# Designing a minibinder for a Serratia DUF3223 domain-containing protein

Target: MPYVINGTTYRTKADVTKQCQHILYSTAIGNPVMDDDYDFLISVFKNHDGWDDKIANGLNGITTGVAPEGTICFYLKTDAGLMDISFPHSIRCMKK

Starting binder: GLSEKEADRIFRAILKAAHKAARERYDVTAEGFRREVEAIARDQLDDEDFERFMARFRERFEQ

Folding the sequences together gives this model.
Amino acid sequence: MPYVINGTTYRTKADVTKQCQHILYSTAIGNPVMDDDYDFLISVFKNHDGWDDKIANGLNGITTGVAPEGTICFYLKTDAGLMDISFPHSIRCMKK
Amino acid sequence: GLSEKEADRIFRAILKAAHKAARERYDVTAEGFRREVEAIARDQLDDEDFERFMARFRERFEQ
């Protein structure tokens, strides 16, 4: 089956997307993402082709916030500030 | 007079700088972003352009 994340099987990239969206909209803006949801998102975000650059200044958590477009997105907490990261892009980078 | 194209470029540039500052301060809430936008706009624009800028910002980001 195509995608196994933290012991849960997702048949399609769309199913992974729906889980990311659920976490995003159930985490109050500015709040940290909770332990199990954090682990899930890290497993997704590690597929991002810029992951090493995104965490170059450390990785201390995940939070939510506004984007310049007015939408809500995830941010990585680093020692140099918040780093935006795209779950749609990360999912596109997932193989098999 | 700024041209319409130049005014759009300045608007986008200030939003980009404000968002970077909000991220550096670990505060990307709507209020945190607006605070940085206002600070940069007030620093960069005269009173008339500042008022127009903030009206445009509110129209787009604050209903």
């Amino acid at each position: 089956m195509p995608y196994v994340i933290n012991g849960t099987t997702y048949r399609t990239k769309a199913d992974v997307t729906k889980q990311c969206q659920h976490i995003l909209y159930s985490t109050a803006i500015g709040n940290p993402v909770m332990d199990d949801d954090y682990d899930f998102l890290i497993s997704v975000f590690k597929n991002h082709d810029g992951w090493d650059d995104k965490i170059a200044n450390g990785l201390n958590g995940i939070t939510t916030g506004v984007a310049p477009e007015g939408t809500i997105c995830f941010y990585l907490k680093t020692d140099a500030g918040l780093m935006d990261i795209s779950f749609p892009h990360s999912i596109r980078c997932m193989k098999k | 007079g700024l041209s319409e194209k130049e005014a759009d470029r300045i608007f986008r540039a200030i939003l980009k700088a404000a968002h970077k500052a909000a991220r550096e301060r670990y505060d990307v809430t709507a209020e945190g972003f607006r605070r940085e936008v206002e600070a940069i706009a007030r620093d960069q624009l005269d009173d008339e352009d500042f008022e127009r800028f903030m009206a445009r910002f509110r129209e787009r980001f604050e209903q």

The structures and effects described here are predictions from a structural model, plausible but untested by experiment.

## Y26→F

The template, meaning the best design so far, is initially the starting binder. What happens when its loop residue Y26 becomes phenylalanine?

Prediction: The variant ranks worse and is set aside. Y26 lies against target G81 and L82 and hydrogen-bonds to the target backbone at T78, D79 and G81. With phenylalanine, the model cannot place the binder reliably. The ring survives but the hydroxyl is gone, suggesting that this target loop needs a polar partner.

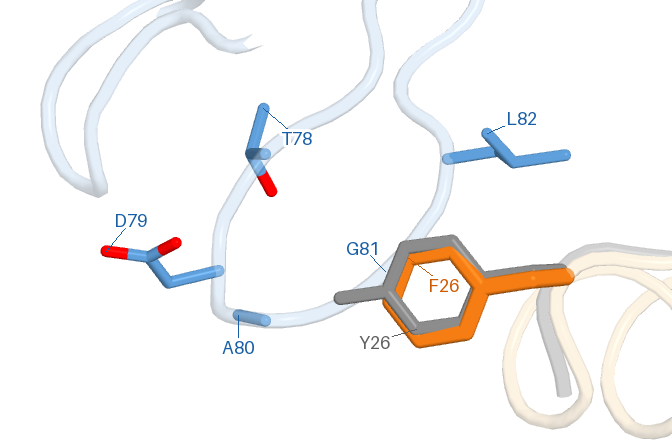
Y26→F beside target T78, D79, A80, G81 and L82, with the old side chain gray, the new one orange and target residues blue. The close-ups each come from a single predicted structure, whose polar contacts are dashed; the description keeps to bonds found in a majority of the models.

## H19→N

How does asparagine compare with histidine at position 19 in the binder's first helix?

Prediction: Affinity is expected to fall, so H19 stays. It hydrogen-bonds to target Y75 and the V66 backbone, and rests against P68 and Y75. The asparagine variant has no dependable binding position. Asparagine can also form hydrogen bonds, but may be too short here.

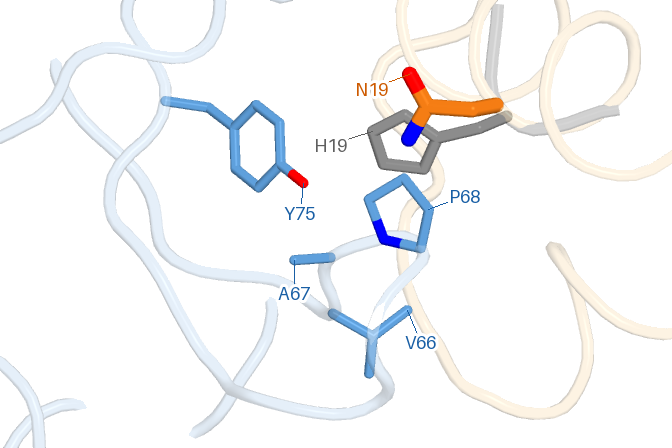
H19→N overlaid on the template's pose, near target V66, P68 and Y75.

## E24→K

What does reversing the charge at position 24 of the first helix do?

Prediction: E24→K is expected to enhance affinity, and this variant becomes the template. Glutamate only grazes target A80 and G81, and lysine only grazes G81, so direct contacts do not explain the gain. A positive charge may be better suited to a target loop that contains the acidic D79.

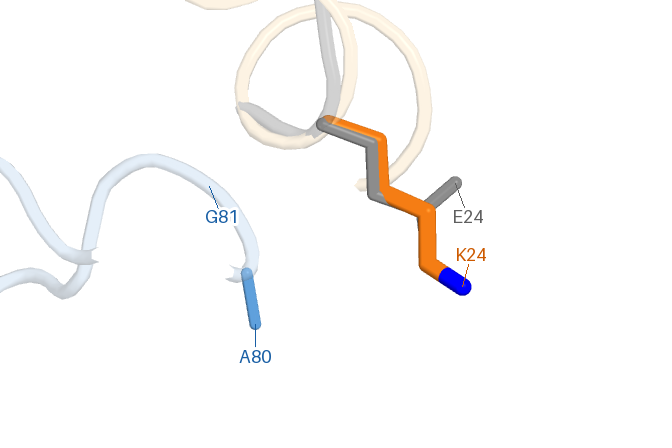
E24→K beside target A80 and G81.

## A30→Y and F33→K

How does the binder fare with these two replacements in its second helix?

Prediction: It ranks far worse, and neither is kept. In the template, F33 presses against target V66, while A30 just brushes it. The variant's placement is uncertain. A charged lysine is probably a poor substitute for a ring on this hydrophobic surface, although the tyrosine could also contribute.

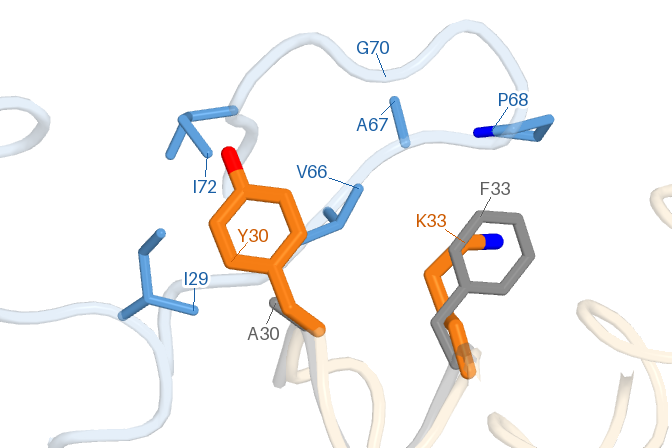
F33→K and A30→Y near target I29, V66, P68 and I72.

## H19→Q and R25→K

What follows from placing glutamine at 19 and lysine at 25, both in the first helix?

Prediction: Predicted affinity is higher, and both replacements enter the template. Q19 keeps the hydrogen bond to target Y75 and the contact with P68, but gives up histidine's bond to the V66 backbone and its packing against Y75. Position 25 makes no lasting contact before or after.

Elsewhere, binder L15 now meets target P68, binder F61 meets target V66, and binder R23 forms a salt bridge with target D84. Glutamine is longer than asparagine and more flexible than histidine, so it may reach Y75 while letting its neighbors settle. Still, neither replacement can be credited alone.

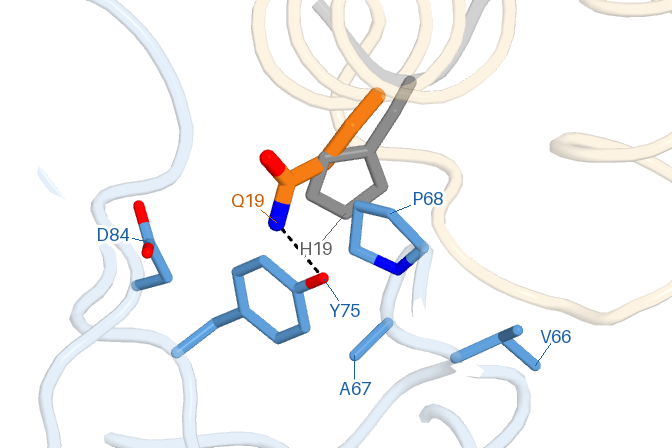
H19→Q among target V66, P68, Y75 and D84.

## K16→R

Does it matter which basic residue occupies position 16 of the first helix?

Prediction: The arginine variant ranks far lower, so the template keeps K16. Lysine makes glancing contact with target E69, and arginine with P68 instead. The charge is unchanged, and so small a shift in contacts does not account for so large a drop.

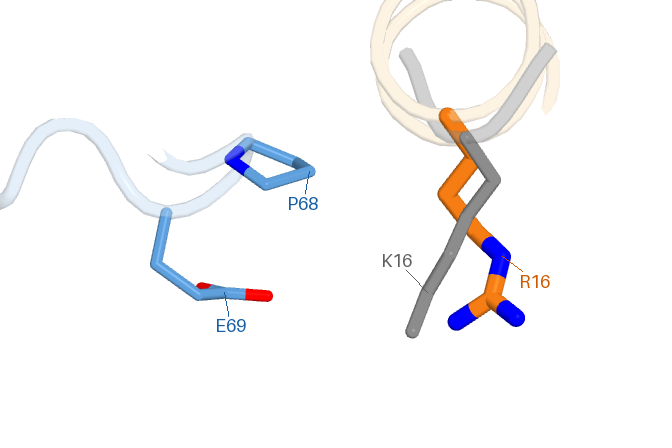
K16→R beside target P68 and E69.

## R23→H, R60→E and F61→W

What is the effect of histidine at 23 in the first helix, with glutamate at 60 and tryptophan at 61 in the third?

Prediction: Predicted affinity is much lower, and all three are dropped. R23 lies along target Y75 and L82, hydrogen-bonds to the L82 backbone and pairs with D84. R60 contacts target E69, and F61 covers V66, P68, E69 and G70. The model finds no convincing arrangement for the variant. Histidine lacks arginine's reach and dependable charge, glutamate may repel E69, and tryptophan may crowd the site; any of these could be responsible.

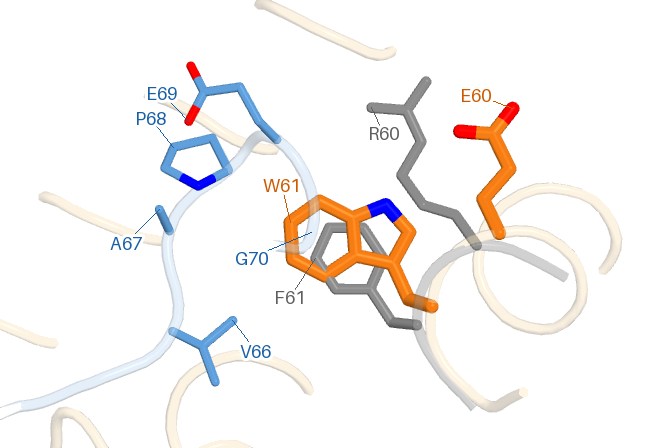
F61→W and R60→E overlaid on the template's pose, near target V66, P68, E69 and G70.

## V28→I and A30→G

Where does isoleucine in the binder's loop, combined with glycine in its second helix, leave the design?

Prediction: It ranks far below the template, which is retained. V28 nestles against target G65, Y75 and L82, with a hydrogen bond between its backbone and that of V66. A30 only skims V66. The variant cannot be positioned with confidence. Isoleucine's extra carbon could disturb the backbone pairing, or glycine could loosen the helix.

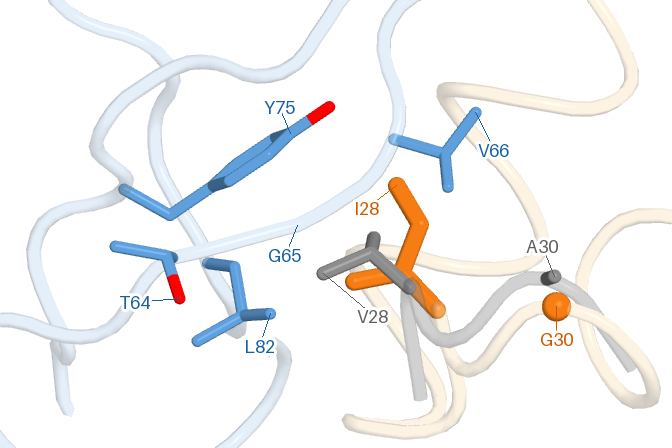
V28→I and A30→G overlaid on the template's pose, near target G65, V66, Y75 and L82.

## R60→W

What does a large aromatic residue do at position 60 of the third helix?

Prediction: Tryptophan is expected to reduce affinity sharply, and R60 remains. Arginine lies against target E69, whereas the tryptophan variant has no well-defined binding position. A flexible, positive side chain plausibly suits this acidic neighbor better than a bulky neutral ring.

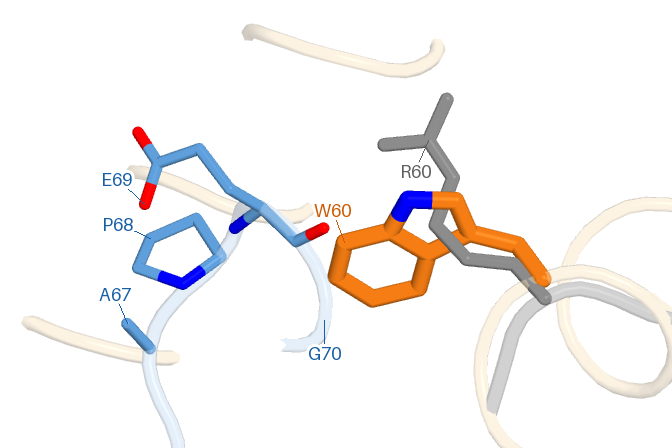
R60→W overlaid on the template's pose, near target P68, E69 and G70.

## A30→F

How does the design respond to phenylalanine at position 30 of the second helix?

Prediction: The variant ranks better and takes over as the template. Alanine hardly reaches target V66, but phenylalanine sits firmly against it, probably burying more hydrophobic surface. There is evidently room for a ring here, which makes F33→K the likelier problem in the earlier pair with A30→Y, though tyrosine is never tested alone.

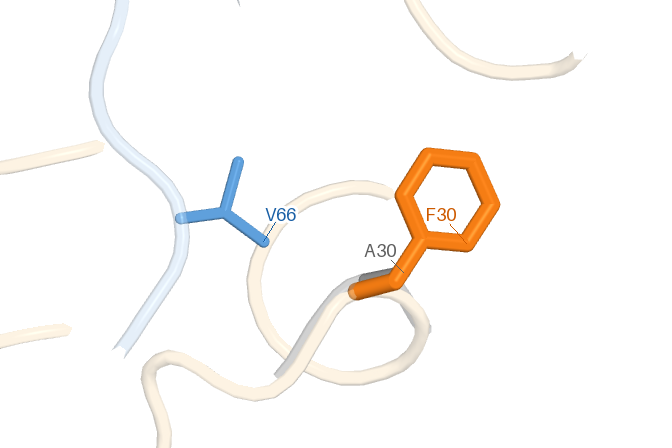
A30→F beside target V66.

## L15→F, Y26→N and F61→N

What results from a ring at binder position 15 and asparagines at 26 and 61?

Prediction: Affinity is expected to drop steeply, so the template is unchanged. L15 in the first helix touches target P68, and F61 covers V66, P68 and G70. Y26 now lies against target K77, G81 and L82, still bonding to the loop's backbone. No trustworthy complex emerges for the variant. Small, polar asparagines probably cannot replace either ring's surface, while the effect of F15 remains unresolved.

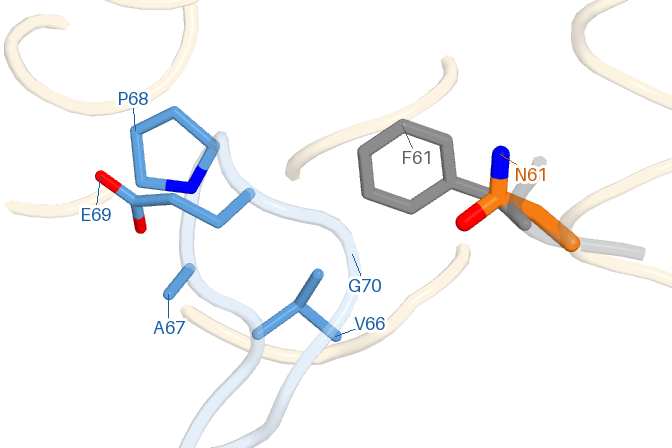
F61→N overlaid on the template's pose, near target V66, P68 and G70.

## Q19→Y, R23→M and T29→Y

How does the binder rank with tyrosines at 19 and 29 and methionine at 23?

Prediction: It ranks far worse, and none of these is adopted. Q19 hydrogen-bonds to target Y75, R23 pairs with target D84, and T29 in the binder's loop lightly touches target I29, G30 and V66. The variant's position on the target is unresolved. Methionine cannot form the salt bridge, and either tyrosine may be too bulky, but their effects cannot be separated.

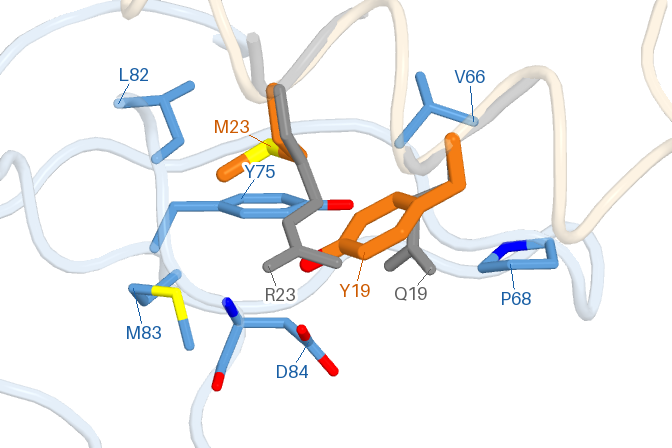
Q19→Y and R23→M overlaid on the template's pose, near target P68, Y75, L82 and D84.

## R23→P, Y26→G and F61→Y

What happens with proline at binder position 23, glycine at 26 and tyrosine at 61?

Prediction: Predicted affinity falls a long way, and the template stands. The contacts of R23 with target L82 and D84, Y26 with the T78–G81 loop, and F61 with P68 give way to an uncertain placement. Proline tends to break helices and cannot form a salt bridge, while glycine removes the Y26 side chain entirely. With such drastic companions, little can be learned about F61→Y.

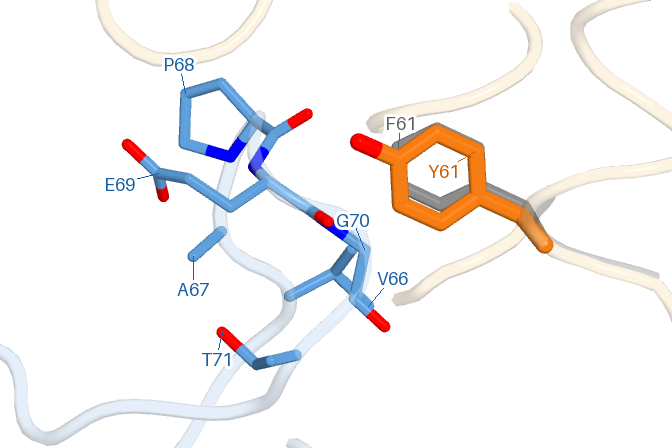
F61→Y overlaid on the template's pose, near target V66, P68, E69 and G70.

## A17→S

What does adding a hydroxyl at position 17 of the first helix do?

Prediction: This variant ranks far lower and is not carried forward. A17 has no persistent contact with the target, yet with serine the model loses confidence in the complex. Serine is generally less favorable in helices than alanine, but the contacts offer no explanation.

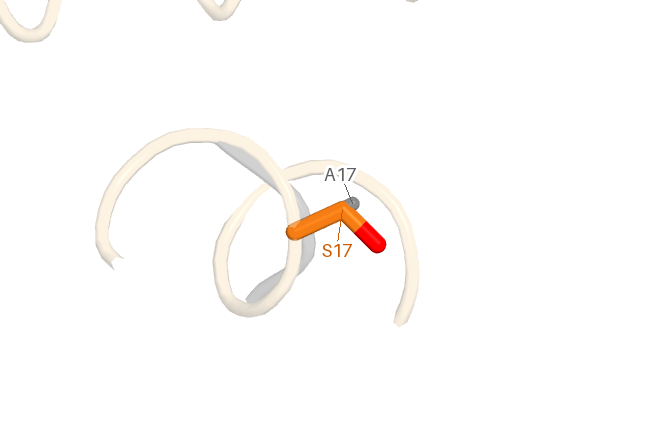
A17→S overlaid on the template's pose, with no target residue close enough to draw.

## Q19→E, V28→Y and F61→L

How do glutamate at binder position 19, tyrosine at 28 and leucine at 61 perform together?

Prediction: The combination is expected to reduce affinity greatly and is discarded. In the template, Q19 bonds to target Y75, V28 fits against G65, Y75 and L82, and F61 spans V66, P68 and G70. The variant lacks a reliable binding position. Tyrosine may overfill valine's space, glutamate brings a charge to a largely uncharged patch, and leucine offers less surface than phenylalanine. No single cause is isolated.

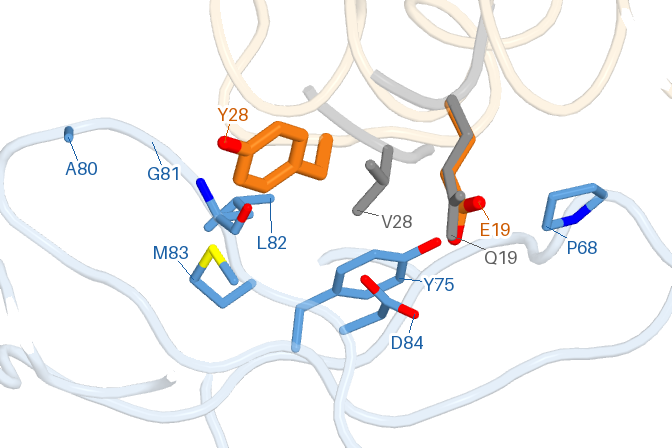
V28→Y and Q19→E overlaid on the template's pose, near target P68, Y75, L82 and D84.

## D46→S

What is the effect of serine at position 46, in the loop before the binder's third helix?

Prediction: Predicted affinity is far lower, so the template stays as it is. D46 does not regularly touch the target, but the serine variant cannot be placed with any certainty. The interface contacts do not reveal why.

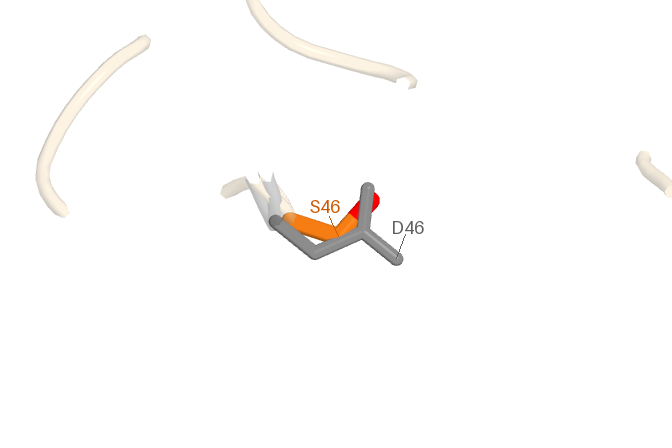
D46→S overlaid on the template's pose, with no target residue close enough to draw.

## D27→P and V28→I

How does the binder's first loop respond to proline at 27 and isoleucine at 28?

Prediction: The pair ranks far worse and is left behind. D27 only brushes target L82, while V28 contacts G65, Y75 and L82 and pairs with the V66 backbone. The variant's placement is again doubtful. Both variants containing V28→I fare badly, hinting at a tight space, but each has a second replacement that could disturb the binder's backbone.

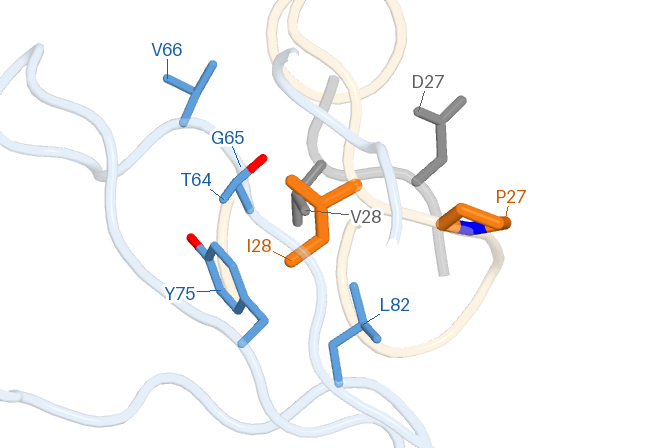
V28→I and D27→P overlaid on the template's pose, near target G65, V66, Y75 and L82.

## A17→S, D46→S and F57→Y

What happens when the serines at 17 and 46 are combined with tyrosine at 57 in the third helix?

Prediction: This variant ranks higher and becomes the template, with all three replacements. None of these positions holds a lasting target contact before or after. Elsewhere, binder T29 gains contact with target I29, and binder R60 regains contact with target E69.

Each serine alone ranks far worse, so the effects do not simply add. A subtle adjustment of the binder's fold is possible, but the contacts do not establish it, and F57→Y is never tested alone.

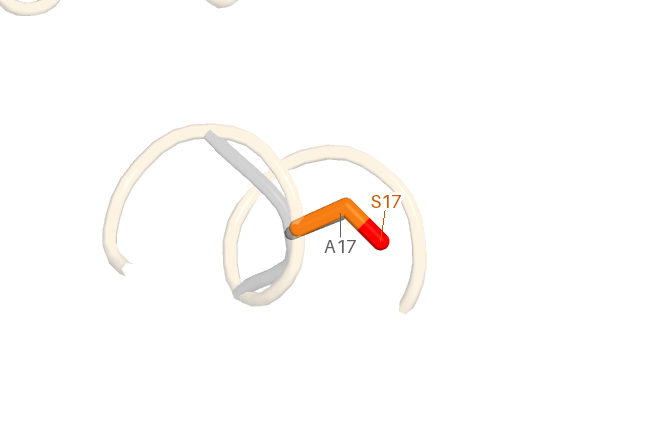
A17→S, with no target residue close enough to draw.

## What the predictions favor for this target

The best design overall carries A17→S, H19→Q, E24→K, R25→K, A30→F, D46→S and F57→Y. It ranks far better than the starting binder, and its interface is modelled with confidence.

Final binder: GLSEKEADRIFRAILKSAQKAARKKYDVTFEGFRREVEAIARDQLSDEDFERFMARYRERFEQ

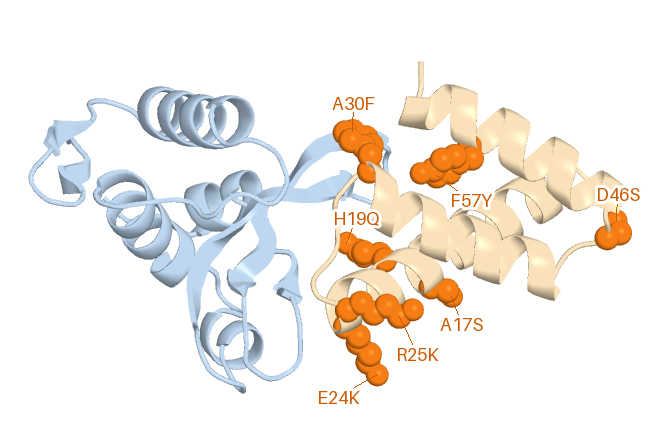
The final complex, with the target pale blue, the binder pale orange and side chains that differ from the start as orange spheres.

The predictions favor hydrophobic cover over target V66 and P68. Binder F30, F33 and F61 all meet V66, with F30 also reaching target I29 and I72, and L15 and F61 resting on P68. In the binder's loop, a compact V28 fits against target G65, Y75 and L82 and pairs its backbone with V66, while T29 meets target I29.

Around this core, the model favors polar groups with enough reach: binder Q19 for target Y75, binder R23 for the L82 backbone and D84, and binder Y26, with its hydroxyl, for the backbone of T78, D79 and G81. At the edges it prefers lysine at binder positions 16 and 24, and arginine at 60 beside target E69.

The clearest replacements to avoid near the interface are Y26→F, H19→N, K16→R and R60→W, each of which lowers predicted affinity alone. Enlarging V28 or replacing R23, F33 or F61 also looks risky, though that evidence comes only from combinations. Positions away from the target, such as 17 and 46, are best judged in the full sequence, since their predicted effect depends on the accompanying replacements.